Fitting a nanobody to a divalent cation transporter

Acidic side chains are comfortable in water and costly to bury, while aromatic rings and prolines tend to favor being covered. The site on this target, a divalent cation transporter, mixes both kinds of surface, so a binder has to displace water without leaving polar groups stranded. The structures and binding effects described here are all predictions, and none has been measured.

Target sequence: MPTVYITAPSDVADEIARTLVEERLAACVNRVDCESTYRWDGAIHEDEEEILLAKTTEECYSALVEHVEALHPYDVPCIERFDETGVLDAFAAWREESVEPSDS

Starting nanobody (VHH): QVQLVESGGGLVQAGGSLRLSCAASGSVSSKNNMGWYRQAPGKQRELVATIKYNGIIYYADSVKGRFTISRDNAKNTVYLQMNSLKPEDTAVYYCRHIDIYFPRADIYWGQGTQVTVSS

Predicted complex (target, then binder):
Amino acid sequence: MPTVYITAPSDVADEIARTLVEERLAACVNRVDCESTYRWDGAIHEDEEEILLAKTTEECYSALVEHVEALHPYDVPCIERFDETGVLDAFAAWREESVEPSDS
Amino acid sequence: QVQLVESGGGLVQAGGSLRLSCAASGSVSSKNNMGWYRQAPGKQRELVATIKYNGIIYYADSVKGRFTISRDNAKNTVYLQMNSLKPEDTAVYYCRHIDIYFPRADIYWGQGTQVTVSS
């Protein structure tokens, strides 16, 4: 089962999280405030943003990424997939019931 | 510093059409995304459509095939052509503008324009 890791500015993070749950592409999305340090244009920058952890299924994964790409302000957004090696059975069942594959 | 001016709202009968406009002025980034949101009374604000500066478009399922988003980059204006309007489309429609200065994005909202679709 994939958890999808996304970073975004806070206002956009809210919109992405709401859209993914409303359209049943993720069962839930955790939002975590973070501070990022990165190199850009020859300098070191520090900014505040949010981490999104989207709990989805294999069947919804491609549609989830497509929606995030369309909503995200950046051309190359941070979207990373973590394949879970184990999930509590009841949580996995709830996740499956909470999402709707695009061609179901 | 961006100011947004929305126009084109009004009263229309079901099956009718309206065209919303939102002009952005001030220090507008060449990399900017624009979009439309709506909020009906007693409901949460919902995404309607967005268009990125690189041409990528998103539509909410409820409006696909009926609404068309477009932009005029020379005027920094986004449009929403709304066809086949239904009473459930009645809402205040808000323009949203995202100025992108990677790794930052500045977000601006319009004041809203009322759209009322009578049966």

Residues are numbered sequentially along each chain, with no antibody scheme. Each step makes substitutions in the parent, the best nanobody so far, in its binding loops CDR1, CDR2 or CDR3.

1. I100V and A105V, both in CDR3, bring a large predicted gain. The starting design has no reliably modelled position on the target, but now V100 rests against target P73 and Y74, and V105 against P9 and P73. Trimming one side chain and enlarging the other may let the loop fit around P73, though neither substitution can take the credit alone. Both are carried forward.

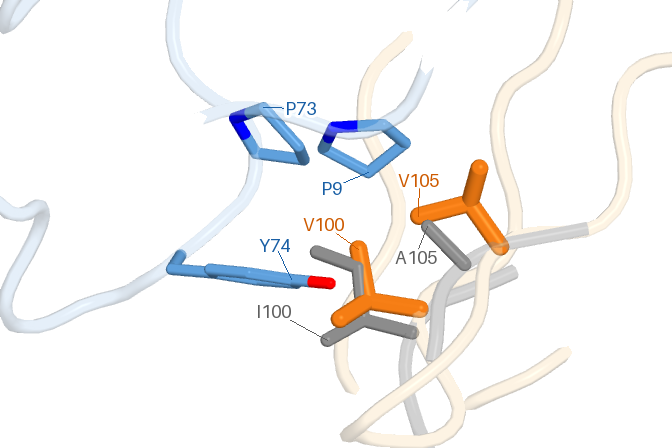
I100V and A105V beside target P9, P73 and Y74, with old side chains in gray, new ones in orange and target residues in blue. Only one of the repeated predictions is pictured each time, with dashes for its possible hydrogen bonds; the description keeps to bonds found in a majority of the models.

2. R96G with V105M, again in CDR3, is predicted to destabilize the complex severely, so the parent stays. In the parent, R96 forms a salt bridge with target E15 and V105 covers P9 and P73. The variant cannot be placed with confidence. Glycine gives up the charge pairing, and methionine may be too long beside the prolines, so either could be responsible.

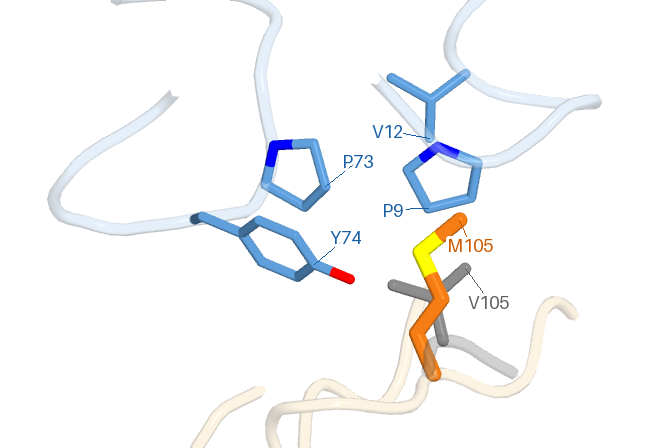
V105M near target P9, V12, P73 and Y74.

3. N33D in CDR1 and Y58F in CDR2 are predicted to be harmless, with no gain to justify replacing the parent. Binder position 33 only grazes target H72 and P73 in either form. F58 keeps the ring contacts with target T19, H67 and L71 but lacks the hydroxyl that bonded to E23. Binder K52 also loses its hydrogen bond to the target's E69 backbone, which suggests that neither bond is essential.

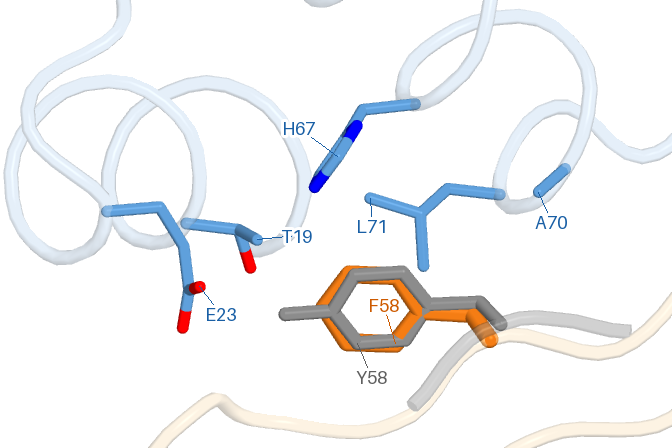
Y58F among target T19, E23, H67, A70 and L71.

4. Combining N33Y in CDR1 with I56F in CDR2 gives a predicted loss. Unlike asparagine, Y33 hydrogen-bonds to target E15 and the L71 backbone, and lies against L71, H72 and P73. F56 keeps isoleucine's contact with target A70 and adds E69. The richer contacts do not explain the loss, and neither substitution is kept.

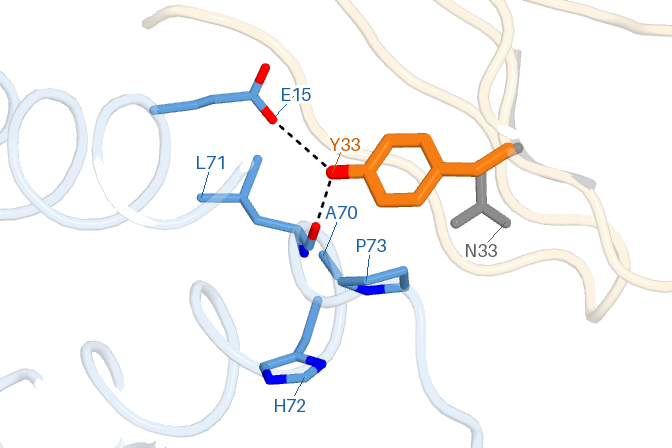
N33Y with target E15, A70, L71, H72 and P73.

5. The CDR3 pair I98L and P103I is predicted to be harmful and is dropped. Position 98 remains at the fringe of target V12 and P73. I103 retains proline's contact with target Y38 and its backbone hydrogen bond to Y74, and adds packing against D47 and Y74. However, binder F102 loses its contact with Y74. Proline's rigid ring may help hold its aromatic neighbor in place.

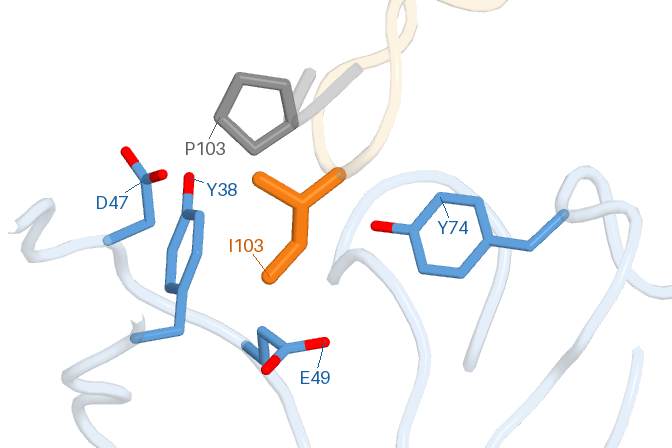
P103I alongside target Y38, D47, E49 and Y74.

6. P103F and R104Y, adjacent in CDR3, are predicted to destabilize the complex, leaving the parent unchanged. F103 meets target Y38 and H45 and keeps the backbone bond to Y74, which binder position 104 only skims before and after. Binder Y58 picks up target A70, but F102 again parts from Y74, consistent with a shaping role for the proline.

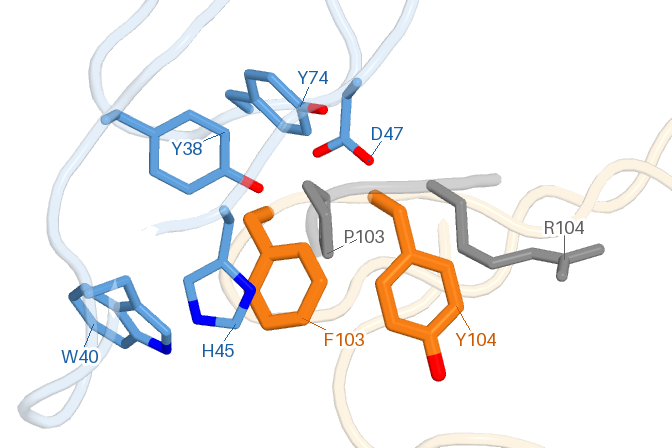
P103F and R104Y near target Y38, W40, H45, D47 and Y74.

7. With I56D in CDR2 and V100L in CDR3, the predicted loss is large, and both are discarded. The parent sets I56 against target A70 and V100 against P73 and Y74, whereas the variant has no dependable binding geometry. Aspartate may be repelled by nearby target E69, and leucine may crowd a space that suits valine.

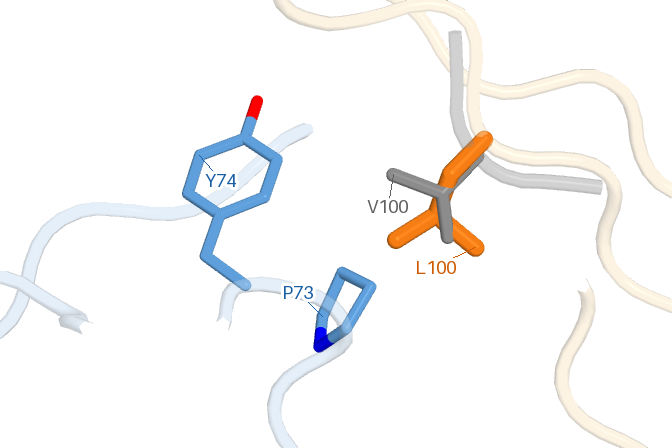
V100L beside target P73 and Y74.

8. N33Y in CDR1, this time with F102Y in CDR3, is predicted to be harmful, and the parent stands. Y33 again reaches target L71, H72 and P73 and bonds to the L71 backbone. Binder F102 touches target Y38, W40 and Y74, but Y102 loses Y38. A hydroxyl may fit poorly in this aromatic cluster, although N33Y, shared with step 4, could also account for the result.

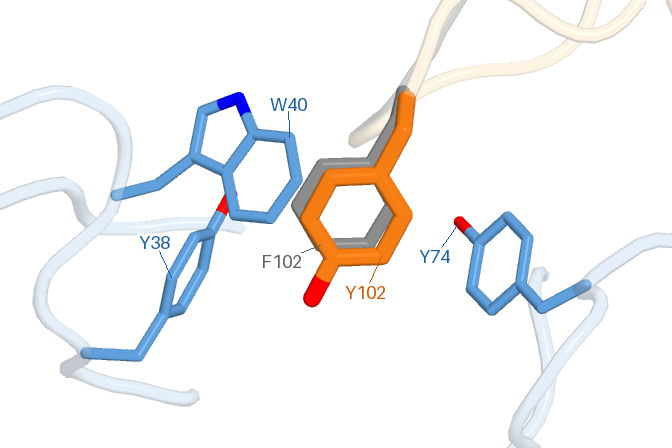
F102Y with target Y38, W40 and Y74.

9. N33S in CDR1 and V105I in CDR3 are predicted to stabilize the complex, and this variant becomes the parent. Serine gives up asparagine's faint contact with target H72 and P73, while I105 covers the same P9 and P73 as valine. Its extra carbon may fill that nonpolar patch better, or the smaller residue at 33 may ease crowding.

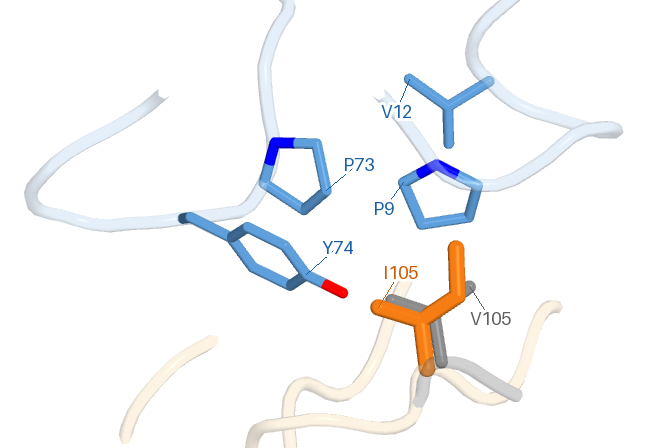
V105I near target P9, V12, P73 and Y74.

10. K52V in CDR2 together with F102M in CDR3 produces a large predicted loss and is not kept. The parent's K52 hydrogen-bonds to the backbone of target E69 and H72, where a helix ends and exposed carbonyls can welcome a positive charge. Valine cannot make those bonds, and methionine lacks the ring that F102 offers target Y38, W40 and Y74. No convincing complex emerges, and either change could be the cause.

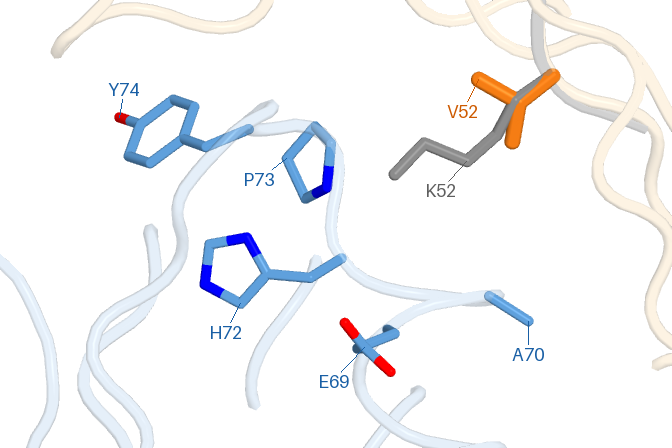
K52V, laid onto the earlier design's pose, with target E69, A70, H72, P73 and Y74.

11. Y58M in CDR2 and the CDR3 reversion I105V are predicted to be very harmful, so the parent is retained. M58 keeps target H67 and L71 and adds A70, but loses T19 and the E23 hydrogen bond. In the binder's framework, L47 loses target E15 and D61 loses E23. Since V105 still meets P9 and P73 and served in an earlier parent, the missing ring at 58 is the likelier main cause.

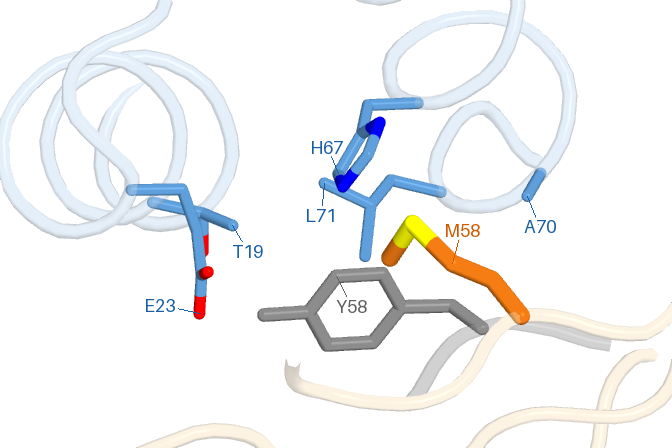
Y58M among target T19, E23, H67, A70 and L71.

12. Pairing K52H in CDR2 with I105Y in CDR3 is predicted to destabilize the complex greatly, and neither is adopted. The variant's placement is too uncertain to assign contacts. Histidine is shorter than lysine and mostly neutral, so it may miss the backbone of target E69 and H72. Tyrosine may be too bulky for isoleucine's place against P9 and P73.

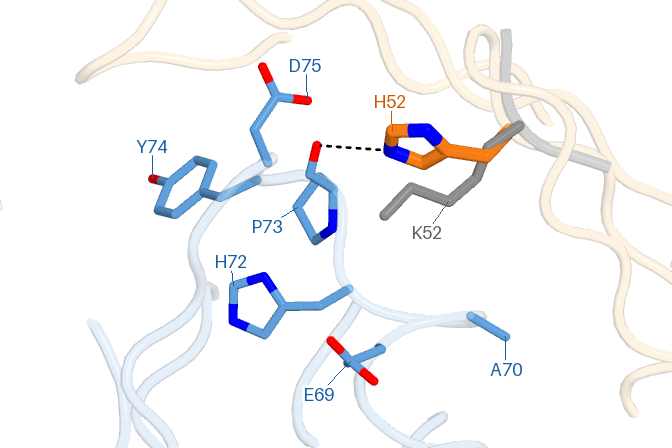
K52H beside target E69, A70, H72, P73, Y74 and D75.

13. V100I and P103I, both in CDR3, lead to a large predicted loss and are set aside. I100 keeps target P73 but loses Y74. I103 keeps Y38 but loses D47 and the backbone bond to Y74, and binder F102 also separates from Y74. The loop's hold on this tyrosine seems to depend on its exact shape.

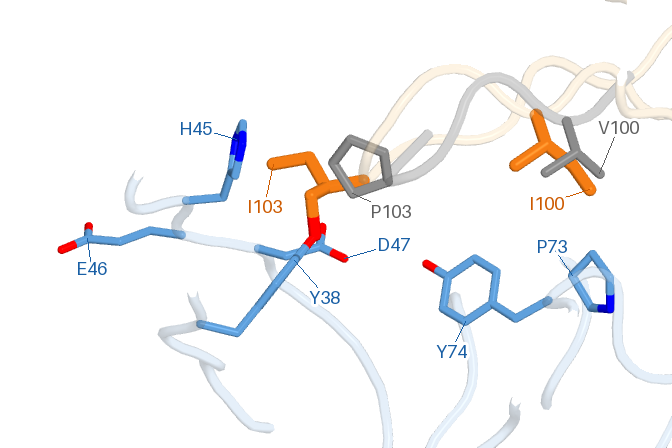
P103I and V100I with target Y38, H45, E46, D47, P73 and Y74.

14. Y53S and I56G in CDR2 leave predicted binding about the same, and the parent carries on. Y53's hydrogen bond to target D75 and I56's contact with A70 disappear, and neither smaller residue touches the target consistently. Binder N54 now bonds to D75, which may compensate. Both original side chains appear dispensable here.

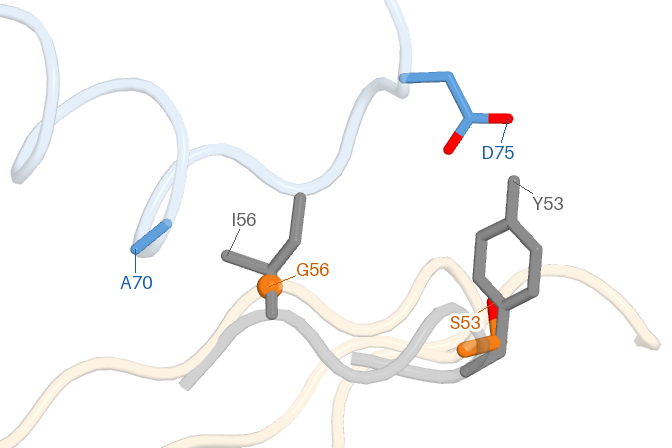
I56G and Y53S near target A70 and D75.

15. Y58F and Y59E, neighbors in CDR2, are predicted to be helpful, and both enter the parent. F58 stays against target T19, H67 and L71, and trades the hydrogen bond to E23 for a packing contact. Position 59 only brushes E23 either way. Y58F brought no gain alongside N33D in an earlier parent, so Y59E or the combination may matter, but the contacts do not show why.

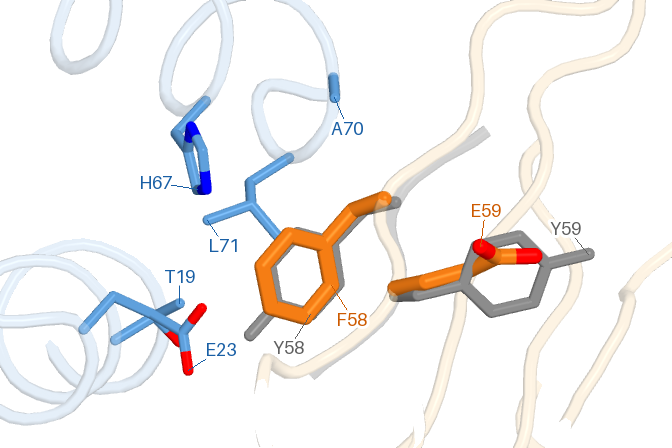
Y58F and Y59E with target T19, E23, H67, A70 and L71.

16. For K31N in CDR1 with K52V in CDR2, the predicted loss is large, and the parent remains. Its K31 forms a salt bridge with target D75, while K52 bonds to the backbone of E69, H72 and Y74 and leans on A70. The variant has no trustworthy modelled arrangement, plausibly because it removes both positive charges from beside this acidic, carbonyl-rich stretch.

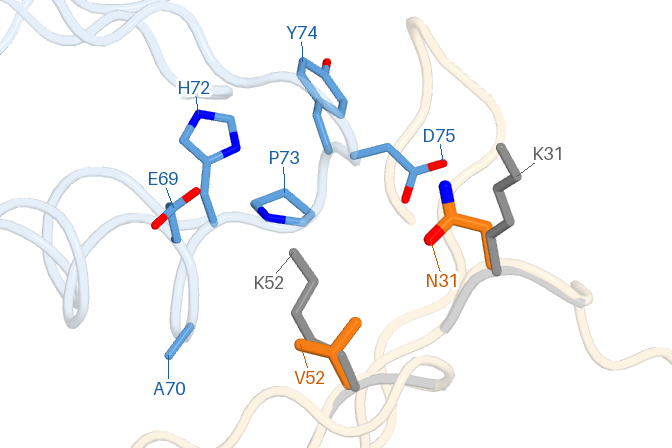
K52V and K31N, laid onto the earlier design's pose, with target E69, A70, H72, P73, Y74 and D75.

The best design overall comes from step 15 and carries N33S, Y58F, Y59E, I100V and A105I. It shows a large predicted gain over the start, and its interface is modelled with confidence.

Final sequence: QVQLVESGGGLVQAGGSLRLSCAASGSVSSKNSMGWYRQAPGKQRELVATIKYNGIIFEADSVKGRFTISRDNAKNTVYLQMNSLKPEDTAVYYCRHIDVYFPRIDIYWGQGTQVTVSS

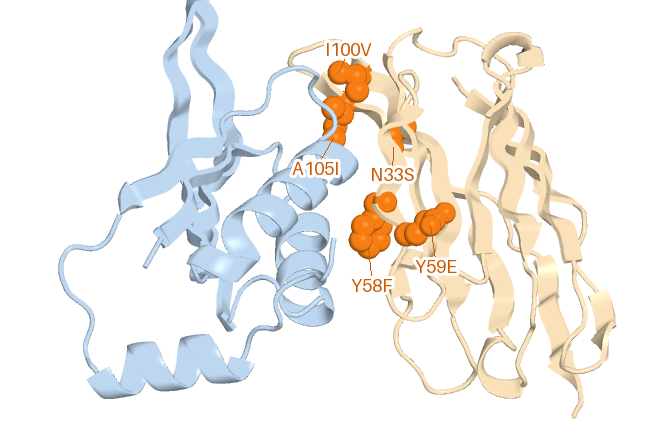
The whole final complex, with the target in pale blue, the binder in pale orange and side chains that differ from the start as orange spheres.

Against this target, the predictions favor a closely fitted nonpolar CDR3. That means valine at binder position 100 for target P73 and Y74, isoleucine at 105 for P9 and P73, and phenylalanine at 102 for Y38, W40 and Y74, with proline at 103 apparently setting the loop's shape. In CDR2, they favor an aromatic ring at 58 against the target's helices, with no need for a hydroxyl.

Around that packing, they favor positive side chains on the binder: K52 for the target backbone at E69, H72 and Y74, K31 for D75, and R96 for E15. Binder positions 33, 53 and 56 can be small. The changes to avoid, each seen only as part of a pair, are removing those positive charges, replacing P103 or F102, losing the ring at 58, enlarging V100, and placing tyrosine at 33, methionine or tyrosine at 105, or aspartate or phenylalanine at 56. Extra contacts alone do not assure a predicted gain.